The target was a LOB domain-containing protein from the fabids, a group of flowering plants, and the sequence used may represent a single domain of it. The binder was a nanobody of 119 residues. All structures and effects on binding described here came from prediction, and none was measured in a laboratory.

Target sequence: MSSGRCAACKYLRRKCPSDCIFSPYFPSNNPQRFAYVHKIYGANNVGKILKQVPVYLRTEAANSMHFEAQCRMEDKIVIS

Starting nanobody: EVQLVESGGGVVQPGGSLRLSCAASGSSIRFAVLAWYRQAPGKQRELVALIRRFGGTDSADSVKGRFTISRVNAKDTVYLQMNSLRPEDTALYYCYMLRIAGGRAYQYWGQGTLVTVSS

Predicted starting complex, target first:
């Protein structure tokens, strides 16, 4: 239980609920990770994707989104 | 149409080995995350092992040191090498593929291959 907001909620300037879908995958110690993913996907789509995926693979889904977002922002070929 | 087809299941004695294969058709596995899940009778489906897009792997604690996931992208095939098998490894084993592309998550499950470990 933490009083601090995850990177997603800090970026979106909102209160972080106890059941935040973003919190386990976008910790506050890496704000750029959410910034990249938000720019390419938007917060609602990120949340939708995480909810579609089995819970034990959600970290990998977040990593995949982050990788694709980095590639698009760095003008690299999307490989996923 | 994307399909995952598992093979290699069978009956084996405790201490034995099996290698499961999962062949993908209709999509390359090159940049997908691949995983093996299993479900024993009366139990929930559980993650056994996963392999990331670029080869990093993780395994469930219950199979660490005994099971190894691998992939051969040129064959669009993912493998599970199962060594030192135990009766509690008896389950239906499923191949799973996750692709994130174009802002969407594409998920695919195989039909499963049965592994029975009996003394």
């Amino acid at each position: 239980m933490s009083s601090g907001r995850c990177a997603a909620c800090k970026y979106l300037r909102r209160k972080c609920p106890s059941d935040c879908i973003f919190s386990p995958y976008f910790p506050s110690n890496n704000p750029q990770r959410f910034a990249y993913v938000h720019k390419i996907y938007g917060a609602n789509n990120v949340g939708k994707i995480l909810k579609q995926v089995p819970v034990y693979l959600r970290t990998e889904a977040a990593n995949s989104m982050h990788f694709e977002a980095q590639c698009r922002m760095e003008d690299k070929i999307v490989i996923s | 149409e994307v399909q995952l087809v598992e093979s290699g299941g069978g009956v084996v004695q405790p201490g034995g080995s099996l290698r499961l294969s999962c062949a993908a058709s209709g999509s390359s596995i090159r940049f997908a995350v691949l995983a093996w899940y299993r479900q024993a009778p009366g139990k929930q489906r559980e993650l056994v092992a996963l392999i990331r897009r670029f080869g990093g792997t993780d395994s469930a604690d219950s199979v660490k040191g005994r099971f190894t996931i691998s992939r051969v992208n040129a064959k669009d095939t993912v493998y599970l090498q199962m060594n030192s098998l135990r009766p509690e490894d008896t389950a239906l084993y499923y191949c799973y593929m996750l692709r994130i592309a174009g802002g969407r998550a594409y998920q695919y499950w195989g039909q499963g291959t049965l592994v029975t470990v009996s003394s």

The site was largely helical and lay between Ile40 and Arg72 of the target. It mixed nonpolar residues, including Ile49, Val53, Leu57, Ala61 and Phe67, with polar ones and the acids Glu60 and Glu68. The nanobody, numbered sequentially rather than by an antibody scheme, approached it mainly through its CDR2 and CDR3 loops. Each trial made one or more swaps in the parent sequence, the best nanobody up to that point.

In the R53M + Y96F variant, predicted recognition of the target was poorer. Arg53 in CDR2 had hydrogen-bonded to target Ser64 and rested against target Phe67, while Tyr96 in CDR3 had met target Pro54 and Leu57. Both swaps removed polar groups, but the variant could not be placed reliably, so neither could be blamed individually.

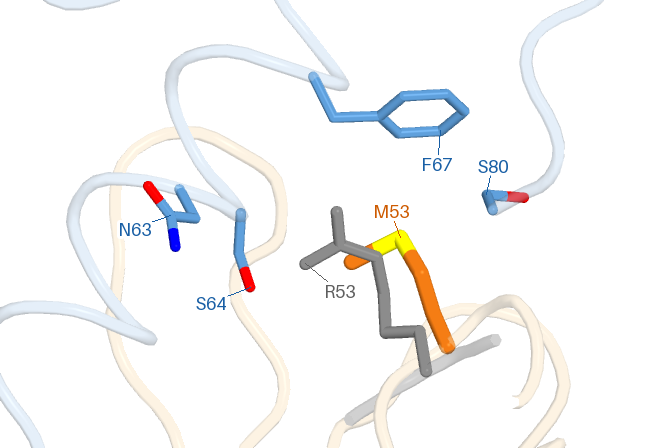
R53M near target Ser64 and Phe67, with the old side chain in gray, the new one in orange and target residues in blue. Only one of the repeated predictions is pictured each time, with dashes for its possible hydrogen bonds; some don't hold up in repeat predictions, and the text doesn't count them.

Under R53Q + L98Y + R104S, the modelled affinity moved downward, and the binding position was uncertain. Besides shortening and neutralizing residue 53, this trial altered CDR3, where Arg104 had only grazed target Ile49 and Leu98 had lain against target Val53 and Ala61. Tyrosine may have been too bulky for that nonpolar patch.

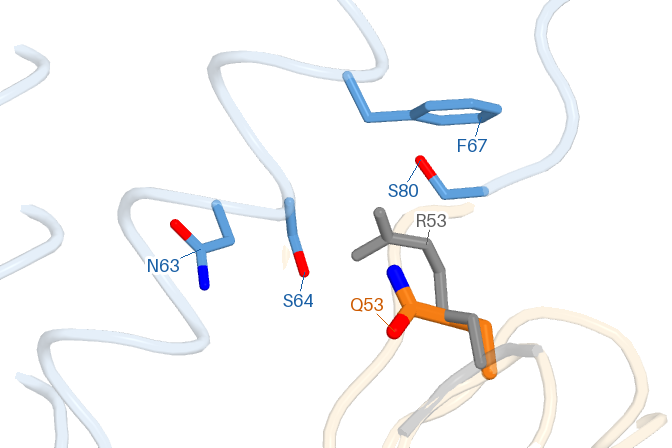
R53Q near target Ser64 and Phe67, with the variant superimposed on the earlier design's pose.

R53K + A101L left the predicted interaction about as strong as before. Lys53 kept the positive charge and still touched target Ser64, but lost the hydrogen bond and the contact with target Phe67. Leu101 in CDR3, like the alanine before it, only brushed target Glu68. Arginine at 53 thus seemed dispensable, and the parent sequence was retained.

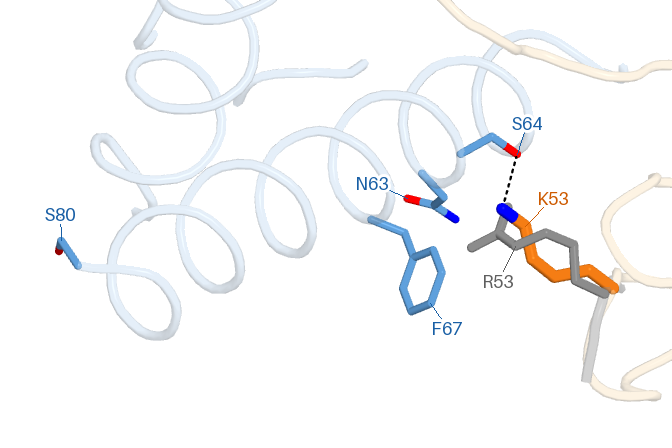
R53K near target Asn63, Ser64 and Phe67.

Next to the parent sequence, the G102R variant was predicted to bind better, and it was carried forward. Gly102 in CDR3 had made only glancing contact with target Glu68 and Arg72. Arg102 formed a backbone hydrogen bond to target Glu68, and binder Ile100 gained contact with target Tyr41. Replacing a flexible glycine may have steadied the loop.

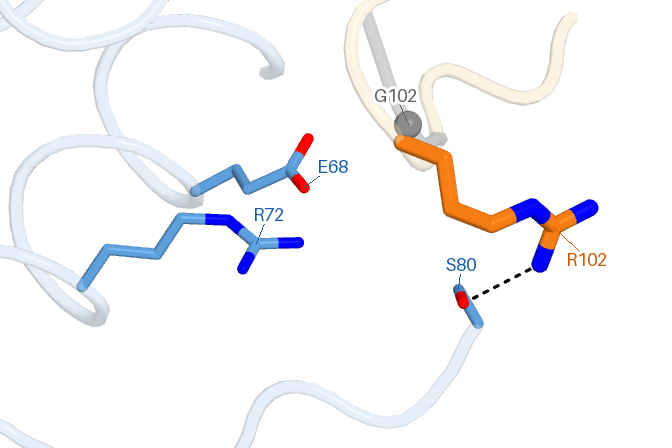
G102R near target Glu68 and Arg72.

With A105P, predicted binding deteriorated sharply. Ala105 in CDR3 had sat against target Ile49, and no dependable arrangement emerged for the variant. Proline restricts the backbone, which may not have suited the loop as it lay in this parent sequence.

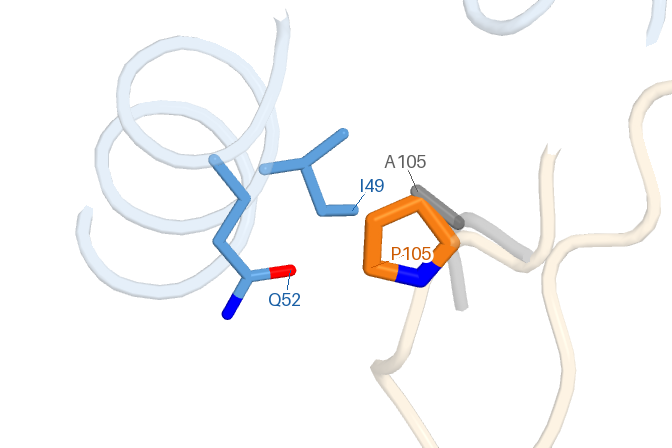
A105P near target Ile49 and Gln52.

After Y96P + L98M + I100L, the computed affinity was greatly reduced, and the complex was poorly defined. These CDR3 residues had covered a broad surface, with Ile100 reaching target Tyr41, Ser64 and Met65. The swaps at 98 and 100 kept nonpolar character but changed shape, while proline removed an aromatic ring and could have distorted the strand at the loop's base.

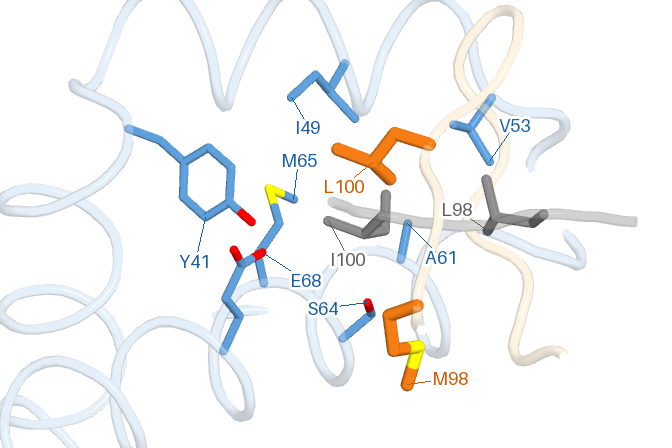
I100L and L98M near target Tyr41, Val53, Ala61 and Met65.

In the R53P + F54W + A105P variant, predicted recognition was far better, and this became the parent sequence. In CDR2, Pro53 stayed against target Ser64 and Phe67 without the hydrogen bond, and the larger ring of Trp54 added target Asn63 to the existing Phe67 contact. Pro105 extended from target Ile49 to Gln52 and Val53. The nanobody also shifted, bringing Phe31 in CDR1 onto target Phe67, Glu68 and Cys71, while its Tyr37, Tyr96 and Ile100 lost target Leu57, Pro54 and Tyr41, respectively.

Gathering rings around target Phe67 plausibly buried more nonpolar surface. Because A105P alone had been strongly unfavorable, its effect evidently depended on the CDR2 swaps, perhaps through the new orientation.

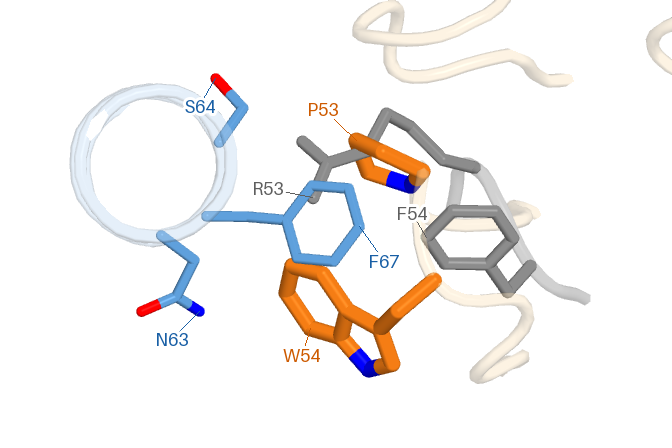
R53P and F54W near target Asn63, Ser64 and Phe67.

Under R52S + Q107H, the predicted affinity moved downward. Binder Arg52 in CDR2 had formed a salt bridge with target Glu60, which the short, neutral serine scarcely reached. His107 in CDR3 remained peripheral near target Gln52 and Pro54, as the glutamine had been. The lost charge pair was therefore the likelier cause.

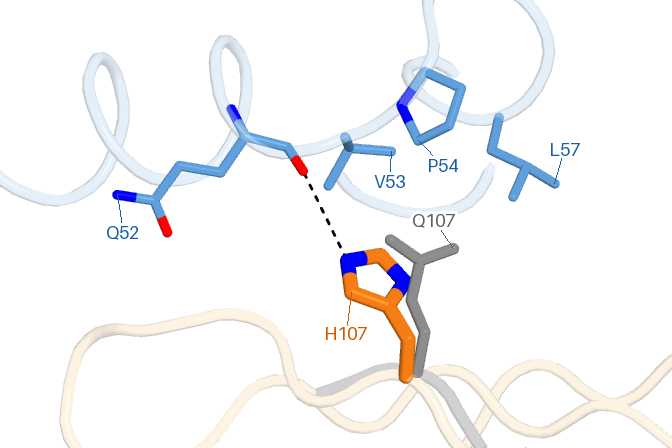
Q107H near target Gln52, Pro54 and Leu57.

L98Q + A101R + R104E greatly weakened the modelled interaction and left the binding position unresolved. Ala101 and Arg104 had made little or no contact, whereas Leu98 had rested on target Ala61. A polar amide probably suited that spot poorly, although the rearranged charges in CDR3 could also have contributed.

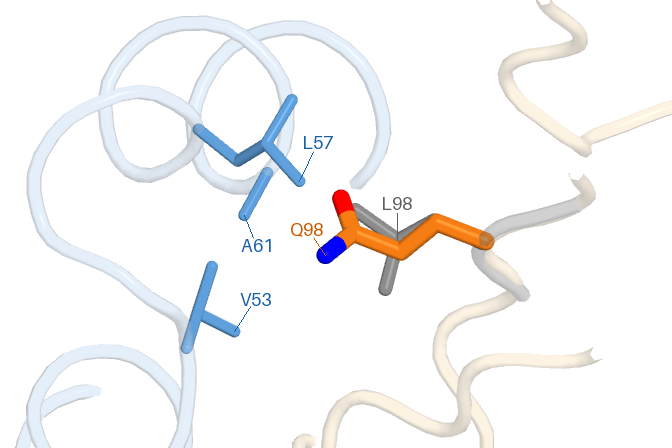
L98Q near target Val53, Leu57 and Ala61, with the variant overlaid on the earlier design's pose.

Compared with the parent sequence, the F31Y + R52V + Y96R variant was predicted to bind far worse, with no trustworthy placement. It added a hydroxyl to the ring that had faced target Phe67, removed the charge paired with target Glu60, and put a charge where Tyr96 had met target Leu57. Any of these could have been responsible.

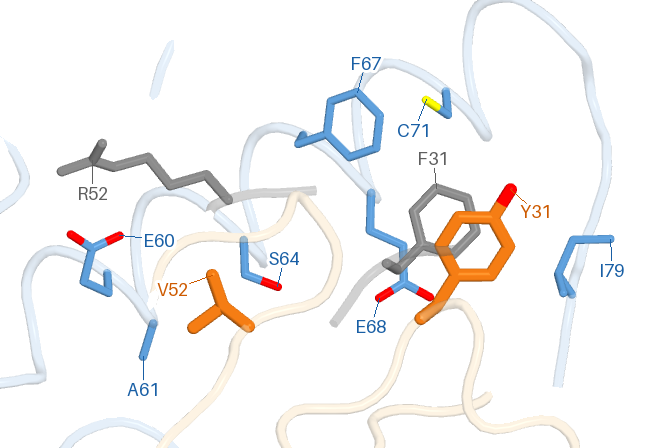
F31Y and R52V near target Glu60, Phe67, Glu68 and Cys71.

With R30P + F31L, computed binding deteriorated markedly, and the docking was uncertain. Arg30 had only skimmed target Phe67 and Cys71, but Phe31 had lain firmly against both. Leucine may have covered that surface less well, or proline may have bent CDR1 away from it.

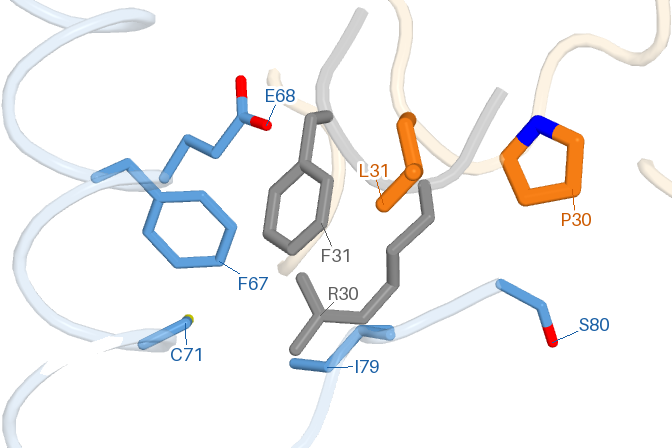
F31L and R30P near target Phe67, Glu68 and Cys71.

Predicted affinity after P105I was much reduced. Pro105 had fitted against target Ile49, Gln52 and Val53, and the variant gave no reliable complex. Since isoleucine is also nonpolar, the result suggested that this parent sequence relied on proline's compact shape or backbone constraint.

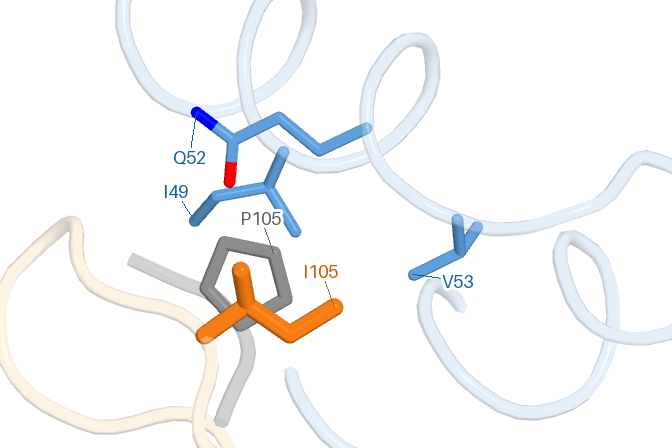
P105I near target Ile49, Gln52 and Val53.

In the A101G + G103S variant, predicted recognition was better, and both CDR3 swaps were kept. Ala101 had lacked a steady contact, whereas Gly101 lightly touched target Tyr41 and Ile49. Ser103 added a faint contact with target Gln52 to those with Asn45 and Ile49. The backbone of binder Arg102 now hydrogen-bonded to target Asn45, although binder Val33 lost target Glu60. Moving the glycine may have let the loop tip settle more favorably.

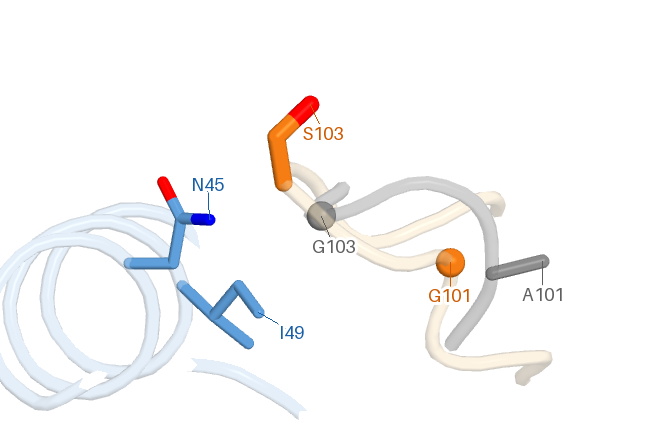
G103S and A101G near target Asn45 and Ile49.

Under P53F + R99P, the expected affinity fell steeply, and no clear binding position remained. Binder Pro53 had adjoined target Phe67, and Arg99 in CDR3 had formed a salt bridge with target Glu68, despite the like charge of target Arg72 nearby. Loss of that bridge, added bulk at 53 or altered loop backbones could each have explained the decline.

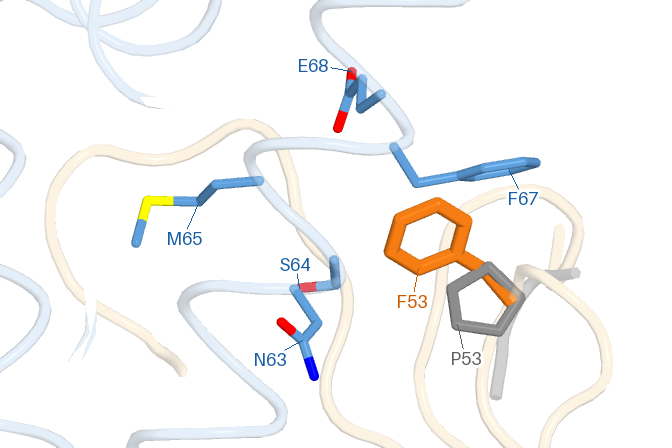
P53F near target Ser64, Phe67 and Glu68, with the variant superimposed on the earlier design's pose.

R52Q + Y96R strongly weakened the predicted interaction. The binder's new Gln52 only grazed target Glu60 and Asn63, with no salt bridge. Arg96 exchanged nonpolar contact with target Leu57 for a hydrogen bond to target Tyr56, and the bond from binder Arg102 to target Asn45 disappeared. The new polar contact apparently did not offset these losses.

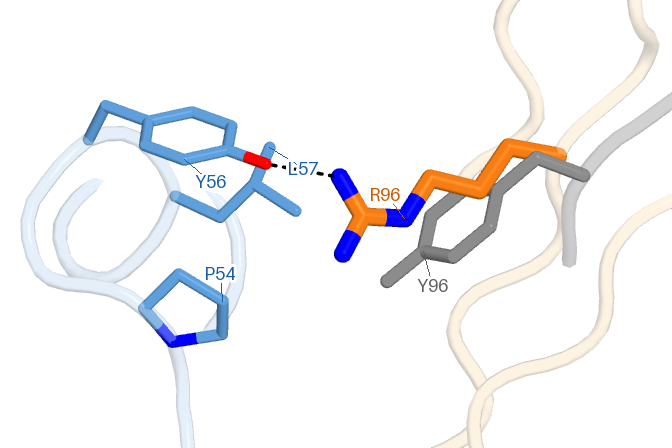
Y96R near target Pro54, Tyr56 and Leu57.

Next to the parent sequence, the R102G variant was predicted to bind worse. Gly102 lost the backbone bond to target Asn45, and binder Pro105 came away from target Ile49, Gln52 and Val53. Binder Ile100 regained target Tyr41 and Arg104 hydrogen-bonded to target Gln52, but this was not enough. As with the earlier, opposite swap, arginine seemed to support a more favorable loop shape than glycine.

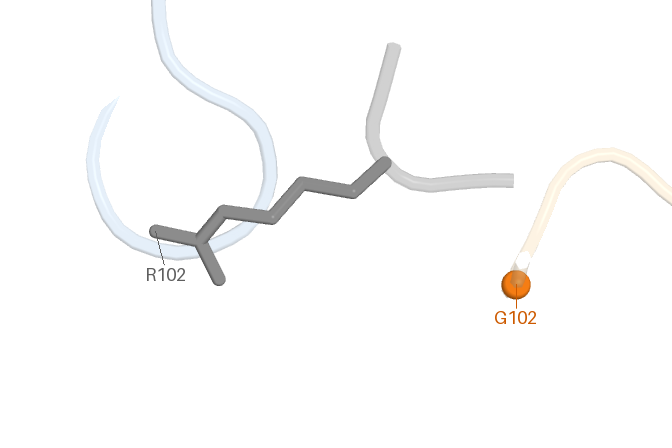
R102G, with the old binder laid onto the new pose and no target residue near enough to be drawn.

The best design overall carried R53P + F54W + A101G + G102R + G103S + A105P. It was predicted to bind far better than the starting nanobody, and its interface was modelled with confidence.

Final nanobody: EVQLVESGGGVVQPGGSLRLSCAASGSSIRFAVLAWYRQAPGKQRELVALIRPWGGTDSADSVKGRFTISRVNAKDTVYLQMNSLRPEDTALYYCYMLRIGRSRPYQYWGQGTLVTVSS

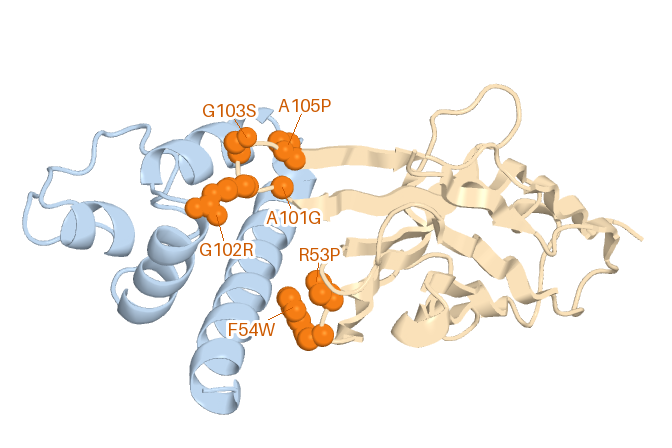
The whole final complex, with the target in pale blue, the binder in pale orange and side chains that differ from the start as orange spheres.

The predictions favored a binder that surrounded target Phe67 with rings, supplied by Phe31, Pro53 and Trp54, and that paired Arg52 and Arg99 with target Glu60 and Glu68, respectively. They also favored nonpolar CDR3 side chains, with Tyr96 on target Leu57, Leu98 on target Ala61, and Ile100 on target Ile49, Ala61 and Met65. At the loop tip they preferred arginine at 102, flanked by the small Gly101 and Ser103, with its backbone reaching target Asn45. Proline was preferred at 105, but only alongside the remodelled CDR2.

The swaps to avoid on this evidence were glycine at 102 and, once CDR2 had been remodelled, isoleucine at 105. Neutralizing binder Arg52 or Arg99, replacing Phe31, and placing polar side chains at 96 or 98 also accompanied poorer predictions, although each was tested only together with other swaps.